The target is an 8-oxo-dGTP diphosphatase from Novosphingobium, a type of enzyme that breaks down an oxidized nucleotide before it can enter DNA.

Target sequence: MILPVVAVALLREDGHILMQRRPEGKQHGGLWEFPGGKIDPGEGPIEAALREMDEELGVGLEARALMPVSFAHSDEVHSDERHRVLLLLYMARAWSGDPVAREGQQFAWVAPDALPDLDMPPLDIPLVRDLLRWIGAGATQGK

The binder is a nanobody of 113 residues, numbered sequentially rather than by an antibody scheme.

Starting sequence: QVQLQESGGGLVQAGGSLRLSCAASGNTEGTYVMGWYRQAPGKEREFVAAIMVSGSANYADSVKGRFTISRDNAKNTVYLQMNSLKPEDTAVYYCASIFYGYWGQGTQVTVSS

Predicted starting complex, target first:
Amino acid sequence: MILPVVAVALLREDGHILMQRRPEGKQHGGLWEFPGGKIDPGEGPIEAALREMDEELGVGLEARALMPVSFAHSDEVHSDERHRVLLLLYMARAWSGDPVAREGQQFAWVAPDALPDLDMPPLDIPLVRDLLRWIGAGATQGK
Amino acid sequence: QVQLQESGGGLVQAGGSLRLSCAASGNTEGTYVMGWYRQAPGKEREFVAAIMVSGSANYADSVKGRFTISRDNAKNTVYLQMNSLKPEDTAVYYCASIFYGYWGQGTQVTVSS
Repeated sequence: MILPVVAVALLREDGHILMQRRPEGKQHGGLWEFPGGKIDPGEGPIEAALREMDEELGVGLEARALMPVSFAHSDEVHSDERHRVLLLLYMARAWSGDPVAREGQQFAWVAPDALPDLDMPPLDIPLVRDLLRWIGAGATQGK
Repeated sequence: QVQLQESGGGLVQAGGSLRLSCAASGNTEGTYVMGWYRQAPGKEREFVAAIMVSGSANYADSVKGRFTISRDNAKNTVYLQMNSLKPEDTAVYYCASIFYGYWGQGTQVTVSS
């Protein structure tokens, strides 16, 4: 089974990106990741992204503010019990509300050049690379 | 609000090739990332390949080196070239607008041994 997961890179006006660190627990605790979560039954990926930003951070997004960035996929053919994931990364430059850690997580605004130094789950690593290409390709007028 | 129509499925002998097409119409923003999934009888739908509007592509390990995804942005059409087909590739193949959650109706591919 492939379980689609959505995540959102919130891009602040100064170029910093919100990253969160799961509380110590079972899976991926202590690693930095983009905020997001699983798609609920009957829900589309855009709806899931909007819901997760409100639930995790108290941030209100509109669907039109979400821009697709990239995706990452894990396929472990020899392990029937391994969770297979398709992680979809969006970005947004506009939202309502100031982020608040609503689920006991830690979060930080991270400069783009510091993102690769974070200890992250394997699927988030290529997504950071793709996000940085996107930001650099579209946003460098002032440099 | 994008509509997806697959074509090109059929019956082929093992080792053969097929090319699937997926024509998209409606809101072109929904075609930023397009992909193919497949579902064999009694199995869950699985990821096959995806392609960004830029042409950057990604593949499931099971099809790397055998399948190629491509797109013609002027025609809003995505292709899946399937080479060296195996009986385990037998499935209904679905085109998807992945980031927006739209699916085609599927096209059957049957690989006989």

The site centers on two strands of the target, one bearing P68, V69, S70, F71 and H73, the other L86, L88, L89 and Y90. Helices border this largely hydrophobic surface. The nanobody meets it with all three binding loops (CDR1, CDR2 and CDR3) and some framework residues.

None of these binders has been made or tested, so every structure and outcome is a prediction. Each variant is built on the best design so far and compared with it.

## Position 101: G to H

The first swap is G to H at position 101 in CDR3, where the glycine only grazes the target's P45. Once it is made, the binder is predicted to grip far more loosely than the starting design, and the glycine stays.

The variant has no reliable modeled pose, so there are no new contacts to read. The loop may need glycine's small size or backbone flexibility here.

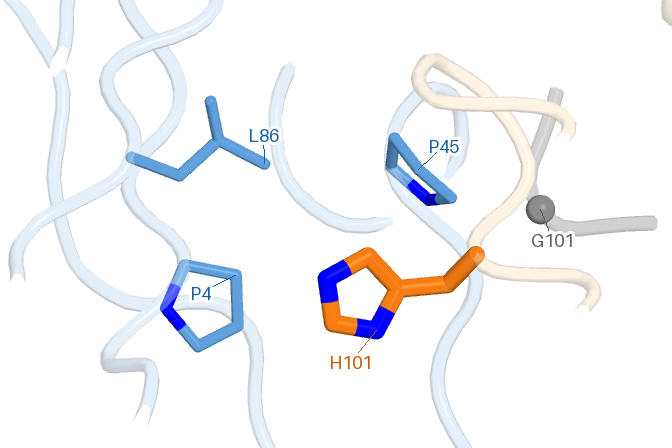
G to H at position 101 near target P4, P45 and L86, with the old side chain in gray, the new one in orange and target residues in blue. Here and below, any dashes link polar atoms that lie close in one sampled model; the text follows the consensus of the predictions, so the two can differ.

## Position 100: Y to E

Next comes Y to E at position 100, whose tyrosine rests against the target's P68. In the model, this appears to impair binding severely, and the swap is dropped.

Again, no trustworthy pose emerges. A negative charge may be costly beside this nonpolar patch, though that is only an inference.

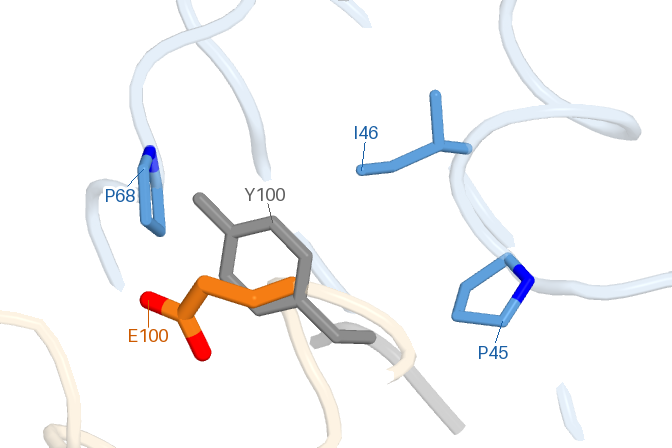
Y to E at position 100, with target P45, I46 and P68.

## Position 58: N to A

In CDR2, the asparagine replaced by N to A at position 58 lies against the target's F71. The swap is predicted to enhance affinity, and this becomes the best design so far.

Alanine keeps the F71 contact, while the binder's Y32 gains packing against target V69 and a hydrogen bond to its backbone. A methyl group plausibly suits the aromatic ring better than a polar amide does, and may let the binder settle more snugly.

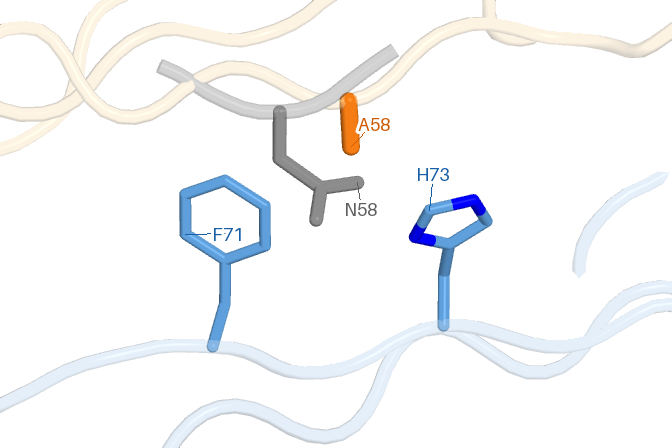
N to A at position 58, with target F71 and H73.

## Position 99: F to V

This variant makes F to V at position 99 in CDR3. The phenylalanine contacts target P68, S70, F71, L88, L89 and Y90, and its backbone hydrogen-bonds to Y90. It would seem that valine leaves predicted affinity much lower, so phenylalanine remains.

The model finds no convincing pose. Valine is hydrophobic, but probably too short to span both strands as the ring does.

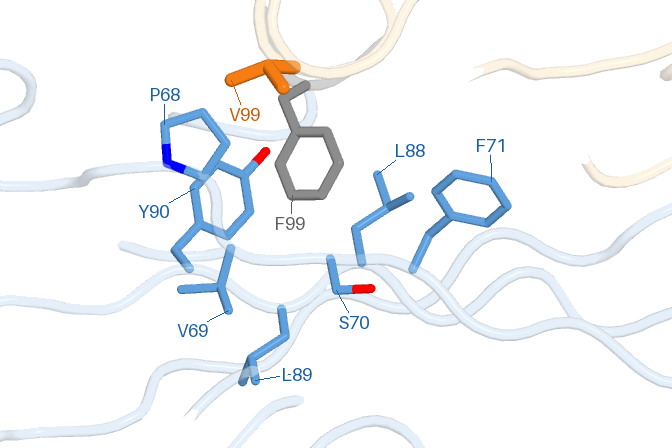
F to V at position 99, with the variant laid onto the earlier design's pose beside target P68, V69, S70, F71, L88, L89 and Y90.

## Position 56: S to K

Back in CDR2, S to K at position 56 replaces a serine that hardly reaches the target's F71. With lysine in place, the binder is expected to grip far more tightly, and the swap is carried forward alongside A58.

The lysine hydrogen-bonds to target S70 and the backbone of F71, and forms a salt bridge with D130. Its length and positive tip likely let it use polar partners that serine cannot reach.

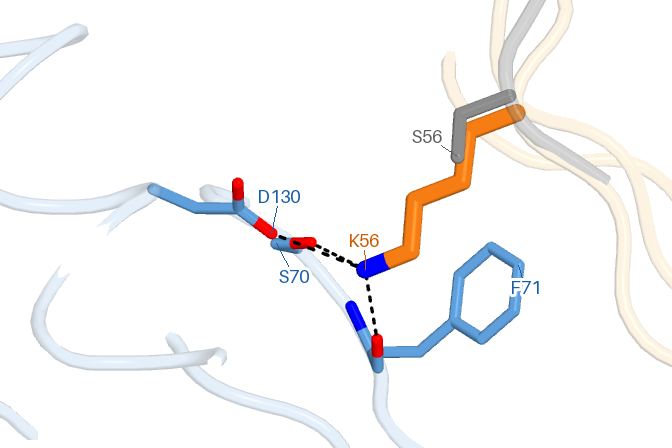
S to K at position 56, with target S70, F71 and D130.

## Position 32: Y to R

In CDR1, the swap is Y to R at position 32. The tyrosine lies on target P68 and V69 and hydrogen-bonds to the V69 backbone. Modeled binding suffers badly, so tyrosine is kept.

Arginine only brushes target P68 and W134. A flexible, charged chain seems a poor substitute for a ring that supplies both flat packing and a well-placed hydroxyl.

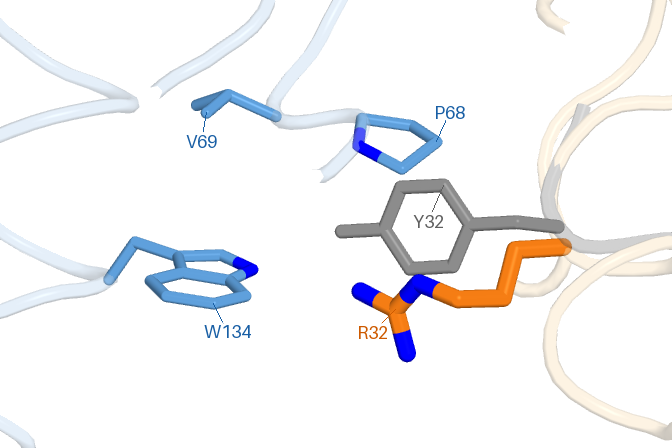
Y to R at position 32, with target P68, V69 and W134.

## Position 100: Y to L

Y to L at position 100 puts a branched hydrocarbon in place of the ring touching target P68. The prediction is a large reduction in affinity, and the swap is set aside.

Leucine leaves P68 and just skims target P45 and I46. Since both leucine and glutamate fare poorly, charge cannot be the whole explanation at this position.

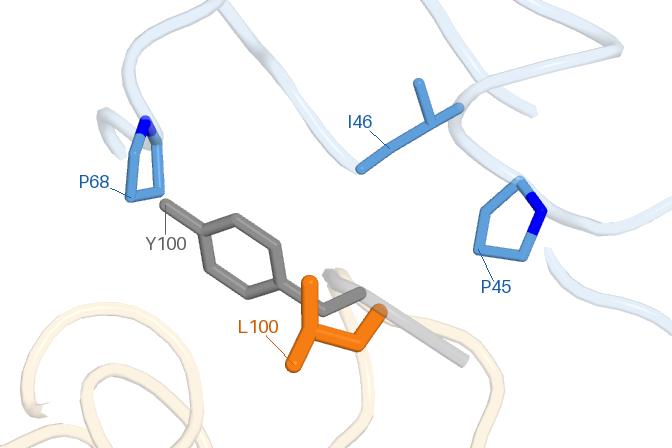
Y to L at position 100, with target P45, I46 and P68.

## Position 51: I to E

I to E at position 51 alters a CDR2 residue in only faint contact with the target's F71. Predicted affinity seems to stay about where it was, and the best design so far keeps its isoleucine.

Glutamate makes the same faint contact. That so different a side chain changes so little suggests it contributes little to the interface.

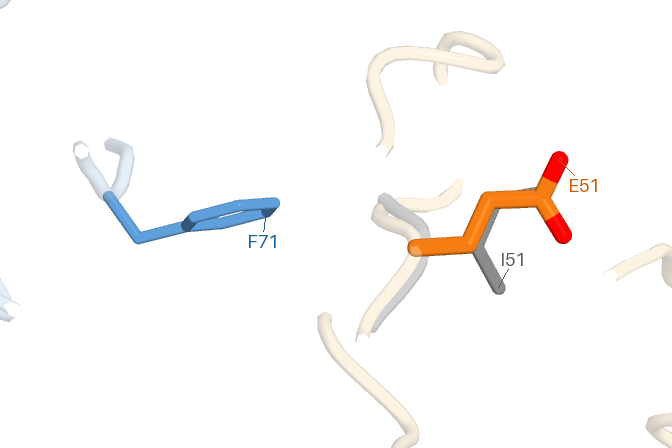
I to E at position 51, with target F71.

## Position 99: F to L

F to L at position 99 again replaces the ring that bridges the target's two strands. After this swap, the modeled grip is far looser, and phenylalanine stays.

The pose shifts, leaving leucine against target P45, L86 and L88, without the hydrogen bond to Y90. The binder's Y32 loses target V69 and its F47 loses target L86, while its Y37 and M52 find new contacts. Even a fairly large aliphatic side chain apparently cannot hold the original arrangement.

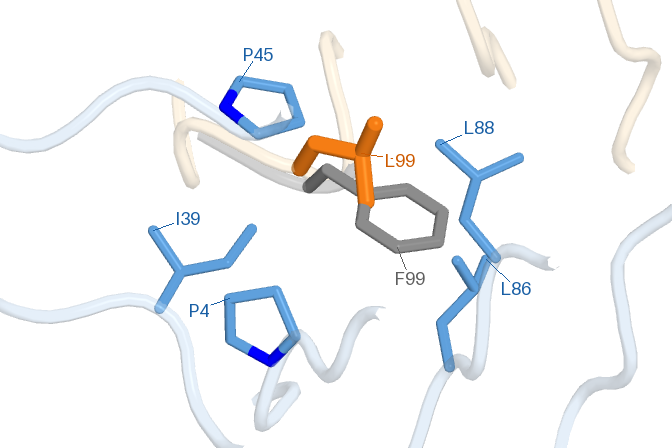
F to L at position 99, with the old binder laid onto the new pose beside target P4, I39, P45, L86 and L88.

## Position 57: A to T

A to T at position 57 changes a CDR2 alanine that lightly touches target F71 and E76. In the model it appears to improve binding, so T57 joins K56 and A58.

Threonine itself only grazes F71, and the binder's M52 stops packing on that ring. The contacts do not explain the gain. Threonine may steady the local backbone, but that is conjecture.

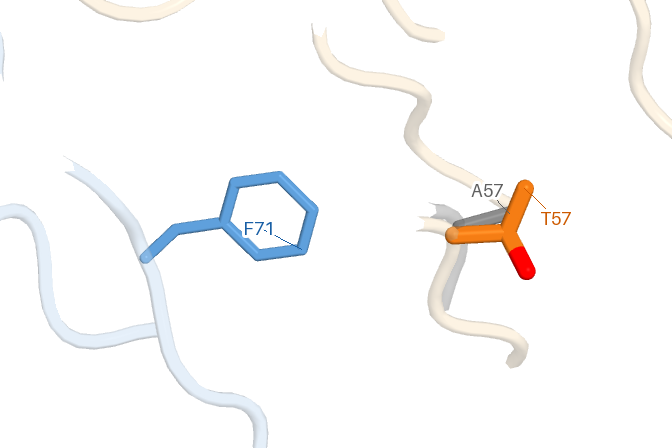
A to T at position 57, with target F71.

## Position 99: F to D

F to D at position 99 puts a small acid where the ring lies among target P68, F71, L88 and their neighbors. The change is computed to reduce affinity sharply and is not kept.

Aspartate hydrogen-bonds to target Y90 but loses all the ring's packing, and the binder's Y32 again lets go of V69. Together with valine and leucine, this suggests the position needs a broad aromatic surface.

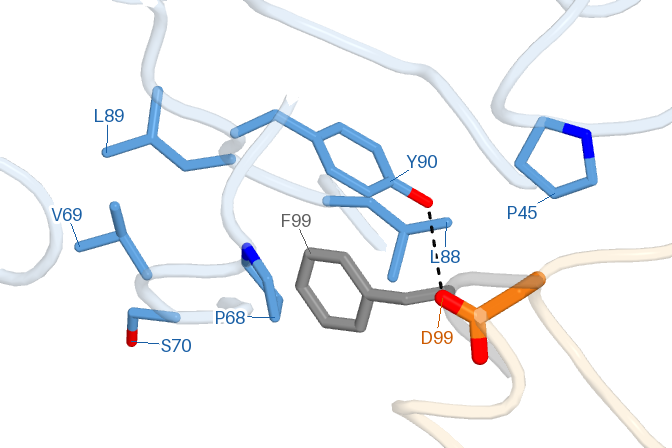
F to D at position 99, with target P45, P68, V69, S70, L88, L89 and Y90.

## Position 52: M to R

In CDR2, M to R at position 52 replaces a methionine resting on the target's S70. Arginine would seem to leave predicted affinity far lower, so methionine stays.

The arginine packs against and hydrogen-bonds to target S70, and makes a salt bridge with D130. However, the binder's K56 loses its own bond to S70, and its A58 and Y59 lose target E76. The arginine probably competes for partners that the lysine already serves.

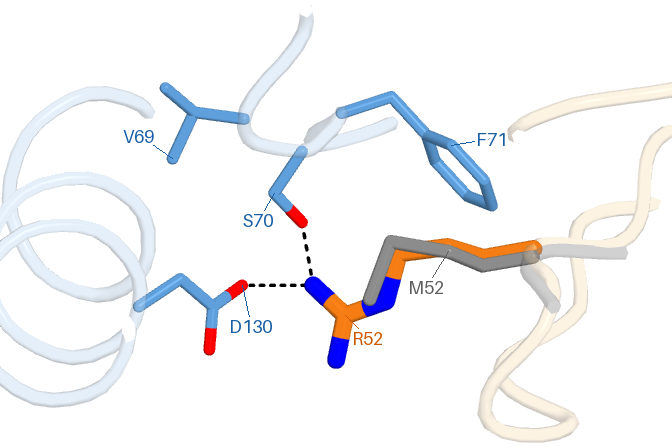
M to R at position 52, with target V69, S70, F71 and D130.

## Position 52: M to P

M to P at position 52 exchanges the same flexible contact with target S70 for a rigid ring. With proline, the binder is predicted to hold on much more weakly, and the swap is discarded.

Proline lies against target F71, while the binder's K56 loses both hydrogen bonds and its packing on F71. Both replacements at 52 disturb that lysine, suggesting that methionine helps by leaving it well positioned.

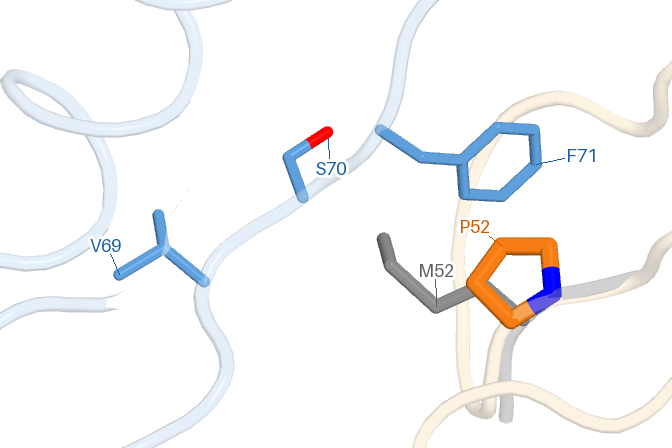
M to P at position 52, with target V69, S70 and F71.

## Position 100: Y to T

Y to T at position 100 trades the ring on target P68 for a small polar side chain. Modeled binding appears essentially unaffected, and the best design so far retains tyrosine.

Threonine makes only a glancing contact with target P45, so packing on P68 from this position seems dispensable. The contacts do not explain why threonine is tolerated while leucine and glutamate are not.

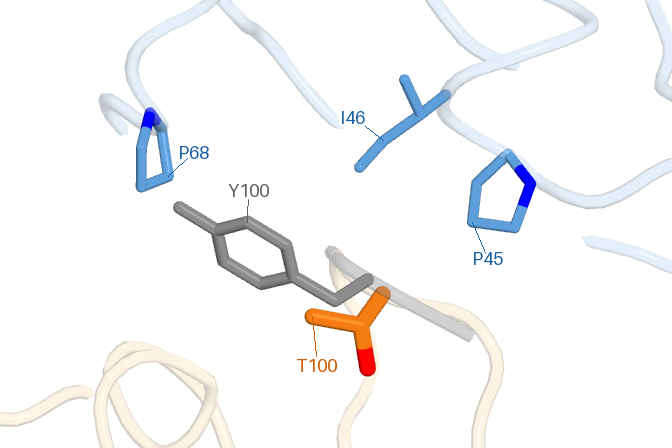
Y to T at position 100, with target P45, I46 and P68.

## Position 98: I to W

I to W at position 98 enlarges a CDR3 residue nestled against target L86 and L88. The predicted effect is a large loss of affinity, and isoleucine stays.

Tryptophan contacts target I2 and L86 but leaves L88. The binder's Y32 loses target V69, and its K56 stops packing on target F71. The extra bulk likely nudges the binder out of alignment.

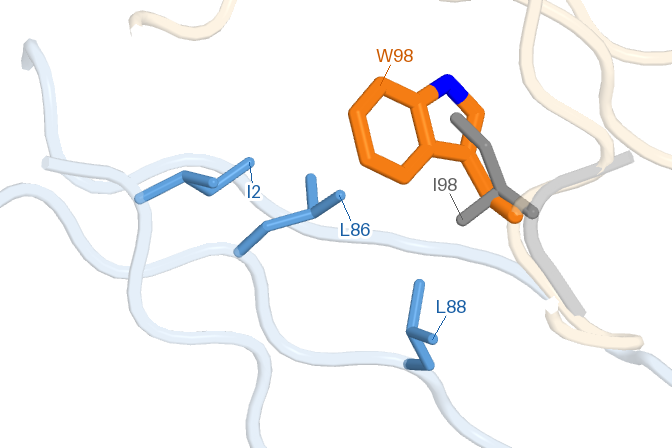
I to W at position 98, with target I2, L86 and L88.

## What this target wants

The best design overall carries three adjacent CDR2 swaps: S to K at position 56, A to T at position 57 and N to A at position 58. It is predicted to bind far better than the starting design, with a confidently modeled interface.

Final sequence: QVQLQESGGGLVQAGGSLRLSCAASGNTEGTYVMGWYRQAPGKEREFVAAIMVSGKTAYADSVKGRFTISRDNAKNTVYLQMNSLKPEDTAVYYCASIFYGYWGQGTQVTVSS

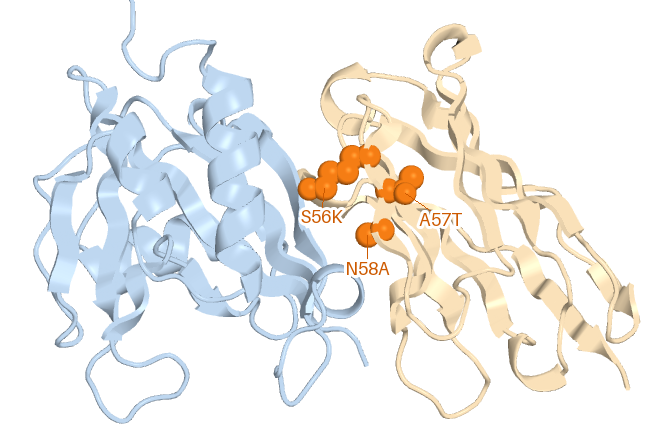
The whole final complex, with the target in pale blue, the binder in pale orange and the side chains that differ from the start as orange spheres.

The predictions favor a hydrophobic center on the binder: phenylalanine at 99 spanning the target's two strands, isoleucine at 98 against L86 and L88, and tyrosine at 32 along P68 and V69. In CDR2, they favor lysine at 56 reaching target S70, F71 and D130, threonine at 57, a small nonpolar residue at 58 and methionine at 52. At the rim, the binder's Y59, D61 and K64 contact target D75 and E76, though no variant probes them.

The predictions argue against smaller, nonaromatic residues at 99, tryptophan at 98, arginine at 32, histidine in place of G101, and swaps at 52 that disturb K56. Position 51 tolerates glutamate, while 100 accepts tyrosine or threonine but not leucine or glutamate. Above all, they favor new contacts that leave the existing ones intact.